# Substitutions in a minibinder against microsporidian pseudouridine synthase B

The target was pseudouridine synthase B from Microsporidia.

Target sequence: MKSLFNKVEISSSCCLGKKDKRDINKQLGYEVLEKNETYMVHRCKNKASLISLGGSAILFCLNRKYFPTIRYLEGHGGGFYEVFLDEGALEPLCRGADVMIPGVLKYKDLIKKGFEAGDTIVVRIIGKSIVAVGEAIVGLKDMEASSRGVGIEVYHRVGDGLYTERQL

Starting binder sequence: SEEEEEEKERQRREVEEHRRESMEQLREAKISEEQRERAEARAEELVSRMRGAVDRGNSDDVQAELKKLQKLVQFAQEQA

Predicted structure:
């Protein structure tokens, strides 16, 4: 299975403009990109874009939508919906699997805030680290009504090239 | 170029056909009215994103959004 970020190949880089910084923060709903910091934009060969601070990737962009990297989330809490899986999910995720609805529902009582289709979802292994970032295919209410099928499309996971590359 | 605009117009027609097909599949799905309303709203959002990607000439983005739309429809169809 081929992951979106199995490897990171940058084709061009430029400084992130002040206007774009403001627009990205507005989309994310809080100030992820600090006013006094200089960020770089890296366009990848796979058509994704990355935002970096000091060489460290903090956001990735797919079709104009911005997502946090796992590295960013390791240093910054809050701001994104989280779901919780048991340790059995780690191996399939590392091989490129998406998150199935039954897995999300098994620990639904740990979910602090309900999400809708298209929301950014942070995937955490219970009592451990963040292991993936993706997007909800359907909202939590719809998952509860069905309990069957793929619930979260995963874009970025621990162990992929975006995670393992510490400096761009 | 003339060739670029012809390709975009072809893709626009394909996107609209995908929209029609997906909306029909959602209408036929065995899901509650509330689930249908949310699914149709999400499908319209995804179609809007595909249209934007066509306008920008980014075929990879069009395909990425299409895959999301197909997964949404598949979810609805599996609720029988």
């Amino acid at each position: 299975m081929k992951s979106l970020f199995n490897k990171v190949e940058i084709s061009s880089s430029c400084c992130l403009g002040k206007k774009d910084k403001r627009d990205i923060n507005k989309q994310l709903g809080y100030e992820v990109l600090e006013k006094n910091e200089t960020y770089m934009v890296h366009r990848c060969k796979n058509k994704a874009s990355l935002i970096s601070l000091g060489g460290s990737a903090i956001l990735f962009c797919l079709n104009r939508k911005y997502f946090p990297t796992i590295r960013y989330l390791e240093g910054h809490g809050g701001g994104f919906y989280e779901v919780f899986l048991d340790e059995g999910a780690l191996e399939p995720l590392c091989r490129g699997a998406d998150v199935m609805i039954p897995g999300v529902l098994k620990y639904k009582d740990l979910i602090k805030k309900g999400f809708e289709a298209g929301d950014t979802i942070v995937v955490r292994i219970i009592g451990k680290s963040i292991v993936a970032v993706g997007e909800a295919i359907v909202g939590l209410k719809d998952m509860e009504a069905s309990s069957r099928g793929v619930g979260i499309e995963v874009y970025h996971r621990v162990g992929d090239g975006l995670y393992t590359e510490r400096q761009l | 170029s003339e060739e670029e605009e012809e390709e975009k117009e072809r893709q626009r027609r394909e996107v609209e056909e995908h929209r029609r097909e997906s909306m029909e599949q959602l209408r036929e799905a065995k899901i509650s009215e509330e689930q249908r309303e949310r699914a149709e709203a999400r499908a319209e959002e995804l179609v809007s994103r595909m249209r934007g990607a066509v306008d920008r000439g980014n075929s990879d983005d069009v395909q990425a959004e299409l895959k999301k739309l197909q997964k949404l429809v598949q979810f609805a169809q599996e609720q029988a």

Every structure and effect described here came from computational prediction of the interface, not from measurement.

## Around target residues E135 and N63

In round 1, the binder substitution K68I ranked far worse than the starting design. K68, on the binder's third helix, had formed a salt bridge with target E135 and a hydrogen bond with target Y155. Isoleucine can form neither, which may explain why the variant could not be placed reliably on the target.

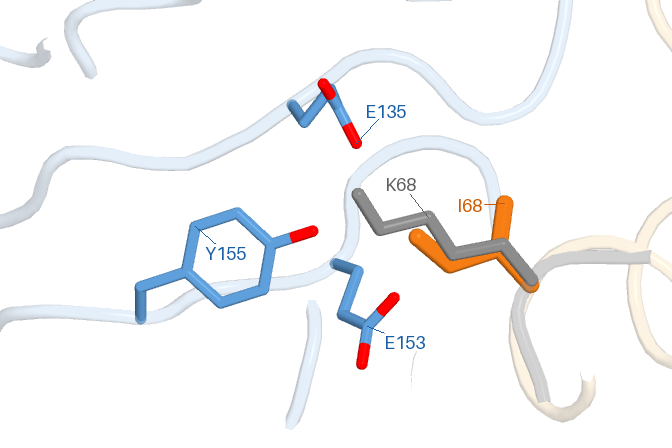
K68I is overlaid on the earlier pose, with the old side chain in gray, the new one in orange and target E135, E153 and Y155 in blue. Here and below, any dashes link polar atoms that lie close in one sampled model; the discussion ignores those that don't recur across predictions.

Round 2 tried R56A, which also ranked far lower. On the second helix, R56 had hydrogen-bonded to target N63 and rested against target R64, despite their shared positive charge. With alanine the binding position became uncertain, suggesting that these contacts outweighed any repulsion.

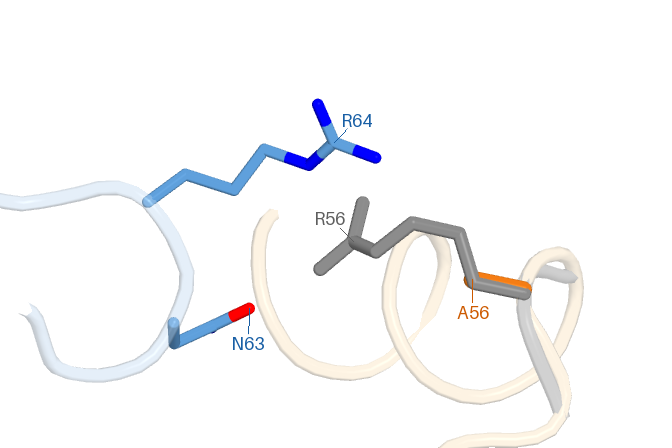
R56A is shown on the earlier pose beside target N63 and R64.

D61T, in round 3, ranked much worse. D61 on the third helix had lain against target N63. Threonine removes the charge and branches close to the backbone, which helices tolerate poorly, but no dependable complex emerged to show whether either mattered.

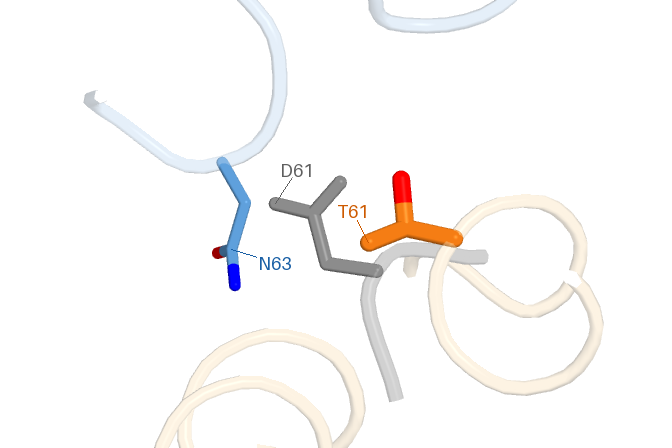
D61T is shown next to target N63.

Round 4 combined N58Y, L72V and F75R, and the result ranked far lower. Binder loop residue N58 had only grazed target K47, and L72 had grazed target I137 and V138, whereas F75 had nestled against target I101, V138, D142 and S146. A charge in that partly hydrophobic patch was a plausible cost, but the variant's placement was unreliable and the substitutions could not be judged separately.

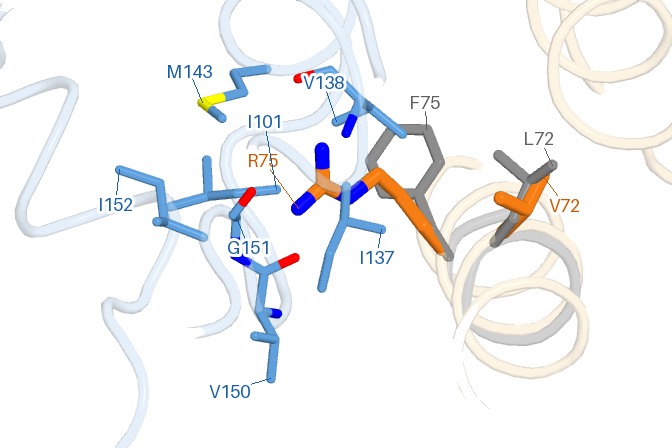
F75R and L72V are overlaid on the earlier pose near target I101, I137, V138 and M143.

## The binder's second helix and the surface near target V138

With I31V in round 5, the binder ranked better, and this variant replaced the start as the working design. Position 31 lay in a binder loop, where neither isoleucine nor the smaller valine kept a consistent contact with the target. The contacts therefore did not explain the gain.

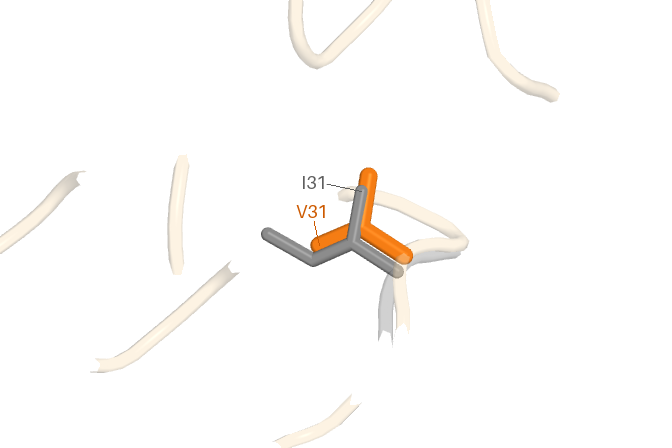
I31V is shown with no target residue near enough to be drawn.

Round 6 brought Q35R, R56Y and E78A, which together ranked far worse than the working design. Binder Q35 had hydrogen-bonded to target S146, R56 to target N63, and E78 to target R148 through a backbone interaction. Polar contacts at both ends of the interface were thus altered at once, and no trustworthy arrangement remained to reveal which mattered most.

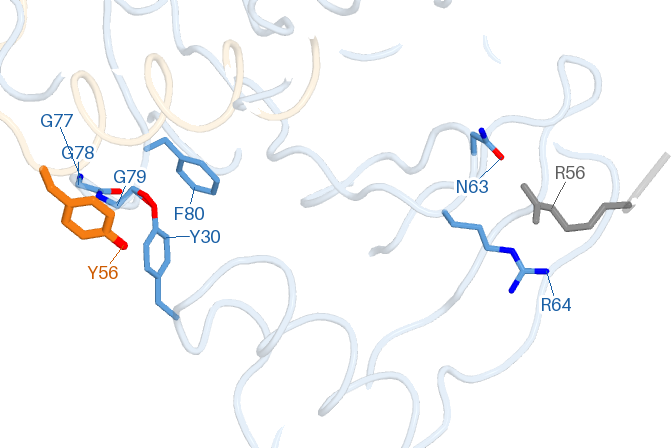
R56Y is laid onto the earlier pose among target residues including Y30, N63 and R64.

In round 7, R49Y ranked lower. From the second helix, R49 had leaned on target N63 and hydrogen-bonded to the backbone of target L62 and N63, whereas tyrosine only brushed N63. Its rigid, bulky ring may have been an awkward fit beside this target loop.

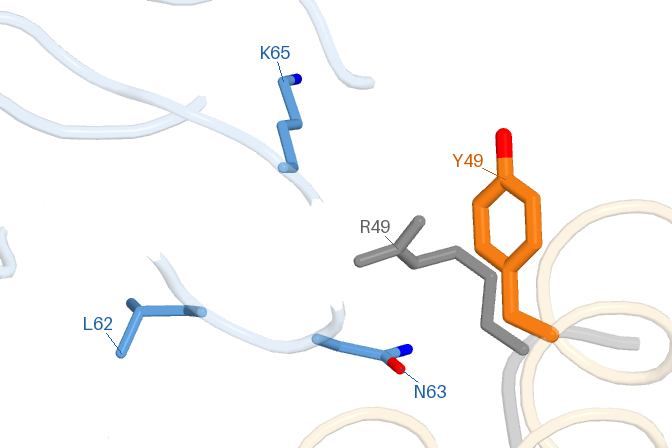
R49Y is shown with target L62, N63 and K65.

Round 8 tested F75I alone, and it ranked far worse. The phenylalanine ring had spanned target I101, V138, D142 and S146, and with isoleucine the prediction settled on no clear binding mode. Hydrophobic character alone was apparently insufficient here, perhaps because a shorter, branched side chain could not cover the same surface.

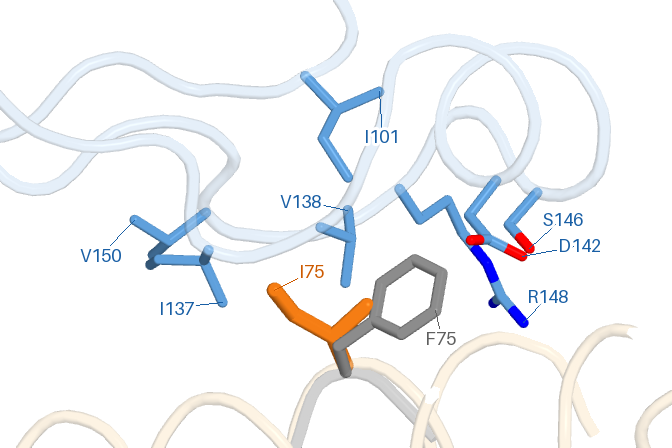
F75I is overlaid on the earlier pose near target I101, V138, D142 and S146.

A39L, in round 9, ranked far higher and joined I31V in the working design. Alanine on the second helix had made no lasting target contact, while leucine just reached target V138, and binder Q35 now settled against target D142. The direct contact was small for so large a gain, so leucine may also have helped to seat its neighbours.

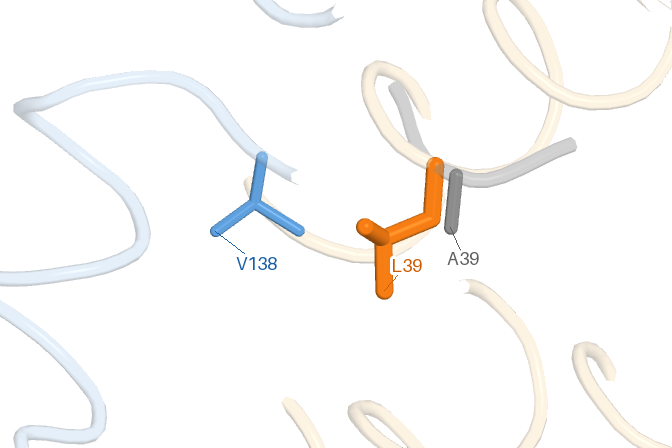
A39L is shown beside target V138.

## The target surface along the binder's third helix

Round 10 introduced R49K, D60E and K71T, a set that ranked much lower and left the binder's placement in doubt. R49 had bonded to the backbone of target N63, D60 had rested on target K47, and K71 had formed salt bridges with target D98 and E153 while lying along I137. The first two substitutions preserved charge, so the short, neutral threonine was the likeliest culprit, although it was never tested alone.

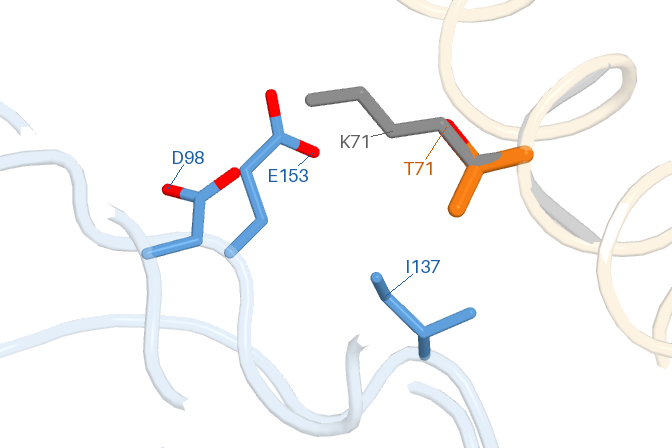
K71T is laid onto the earlier pose with target D98, I137 and E153.

In round 11, D60F, K67R and F75Y together ranked better, and all were carried forward. F60 lay against target N46 as well as K47, which the aspartate had already touched. Position 67 had no stable target contact before or after. Y75 kept an aromatic ring against target I101, V138 and S146 and added hydrogen bonds to the backbone of D142 and S146, as its hydroxyl group allows.

Nearby, binder Q79 gave up its hydrogen bond to target S146 and gained packing and a backbone hydrogen bond with target R148, while binder E78 lost its own bond to R148. Binder K68 also packed against target E135. Either new aromatic side chain could have helped, but neither could be credited alone.

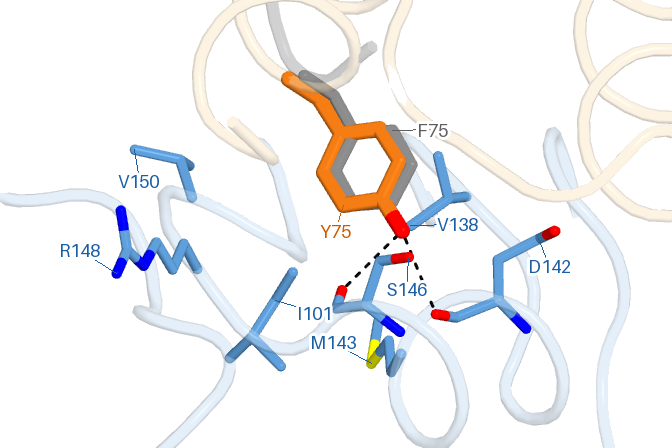
F75Y is shown among target residues including I101, V138, D142, S146 and R148.

## Around target residues D142 and R148

Round 12 made the substitution Q35E, which ranked far worse. Q35 on the second helix had hydrogen-bonded to target D142 and S146. Glutamate kept the S146 bond and still touched D142, but it replaced a hydrogen-bond donor with a negative charge beside that aspartate. Since the shape hardly changed, repulsion was the likely cause. Binder Y75, Q79 and R49 each lost a contact too, although D61 gained a bond to the backbone of target N63.

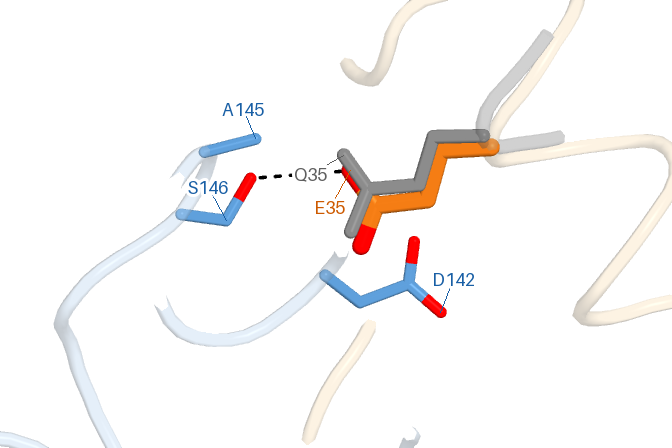
Q35E is shown with target D142, A145 and S146.

E78Q left the ranking about the same in round 13 and was not kept. Both side chains only skimmed target R148, G149 and V150, so charge at this edge seemed to matter little. Binder D61 again gained a bond to the backbone of target N63, without evident benefit.

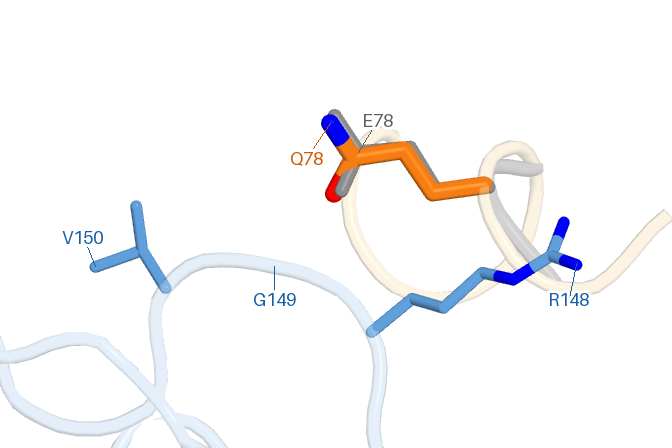
E78Q is shown alongside target R148, G149 and V150.

Round 14 combined L39F, K68R and L72F, and the variant ranked far lower. Where the leucines had made only glancing contacts, F39 pressed on target D142 and F72 on target I137 and V138. R68 kept the salt bridge to target E135 and added a hydrogen bond to Y155, and binder D61 and Q79 also gained bonds. However, binder R42 lost its salt bridge to E135, and Q35 lost its packing on D142 and its bond to S146. The larger side chains may have crowded out more useful interactions.

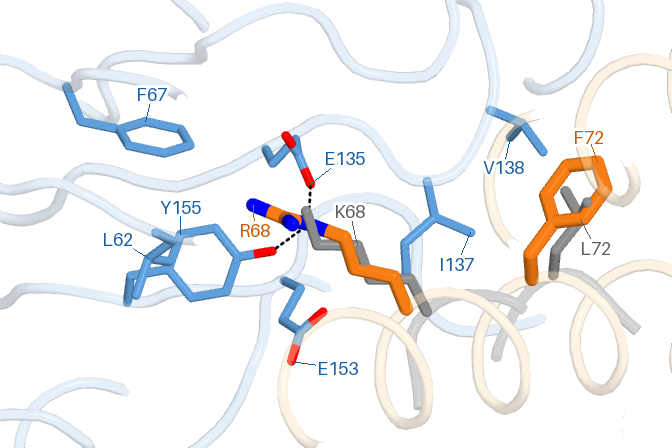
K68R and L72F are shown near target E135, I137, V138 and Y155.

## The target loops carrying N63 and S146

In round 15, R49L ranked about level with the working design, which stayed unchanged. Leucine lost the hydrogen bond to the backbone of target N63 and made only light contact there. That bond therefore appeared dispensable, at least in this design.

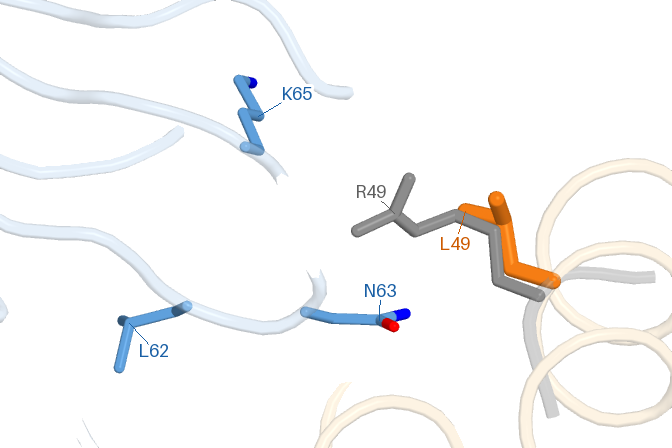
R49L is shown beside target L62, N63 and K65.

Round 16 tried R49Q, which likewise ranked about the same and was not adopted. Glutamine hydrogen-bonded to target N63 in place of arginine's packing and backbone bond. Since both leucine and glutamine were tolerated, the earlier cost of tyrosine may have reflected its shape, or the earlier design it was tested in, more than the missing charge.

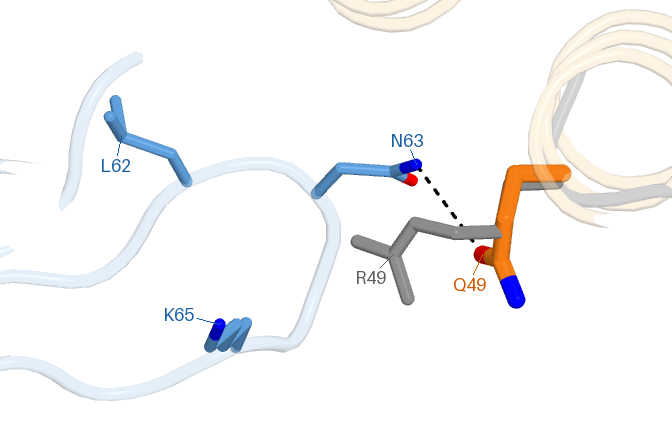
R49Q is shown with target L62, N63 and K65.

Q35Y, R67I and Q79T, made together in round 17, ranked far worse. Q35 had bonded to target D142 and S146, Q79 had rested on target S146 and R148, and R67 had lacked a regular partner. The variant had no reliable modelled position. Disturbing both glutamines may have loosened this end of the interface, but the individual effects remained unknown.

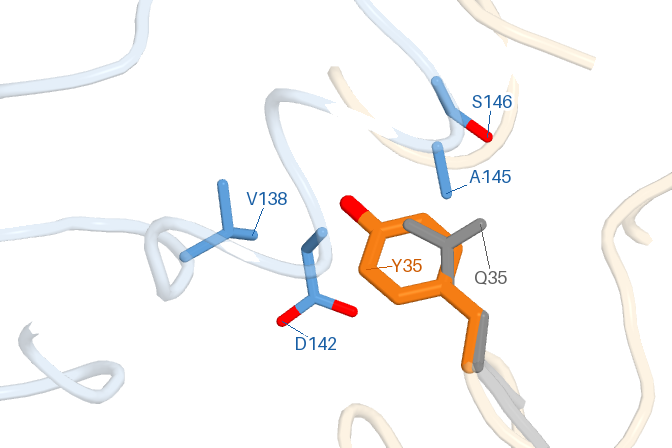
Q35Y is overlaid on the earlier pose near target V138, D142, A145 and S146.

## The interface as a whole

The best design overall was that of round 11, carrying I31V, A39L, D60F, K67R and F75Y. It ranked far higher than the start, and its interface was predicted with confidence.

Final binder sequence: SEEEEEEKERQRREVEEHRRESMEQLREAKVSEEQRERLEARAEELVSRMRGAVDRGNSFDVQAELRKLQKLVQYAQEQA

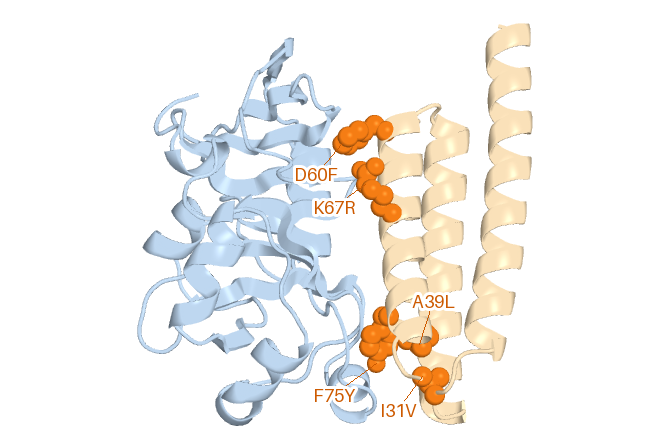
The final complex is shown with the target in pale blue, the binder in pale orange and the side chains that differ from the start as orange spheres.

The predictions favored an aromatic ring at binder position 75, against target I101 and V138, where tyrosine could also bond to the target backbone. Nearby they favored leucine over alanine at 39, and neutral glutamine at 35 facing target D142. The target's acidic residues were met by positive binder side chains: R38 at D142, R42 and K68 at E135, and K71 at D98 and E153. Of these, only K68 was tested alone.

Around target N63, the predictions favored keeping binder R56 and D61, alongside the untested E65. Binder positions 49 and 78 were more forgiving. Valine at 31 helped for reasons the contacts did not reveal, while F60, R67 and Y75 were supported only as a group.

The changes to avoid, by these predictions, were a negative charge at 35, isoleucine in place of the lysine at 68 or the ring at 75, alanine at 56, threonine at 61 and tyrosine at 49. Enlarging positions 39, 68 and 72 together was also disfavored, even though each of those side chains made more contact with the target.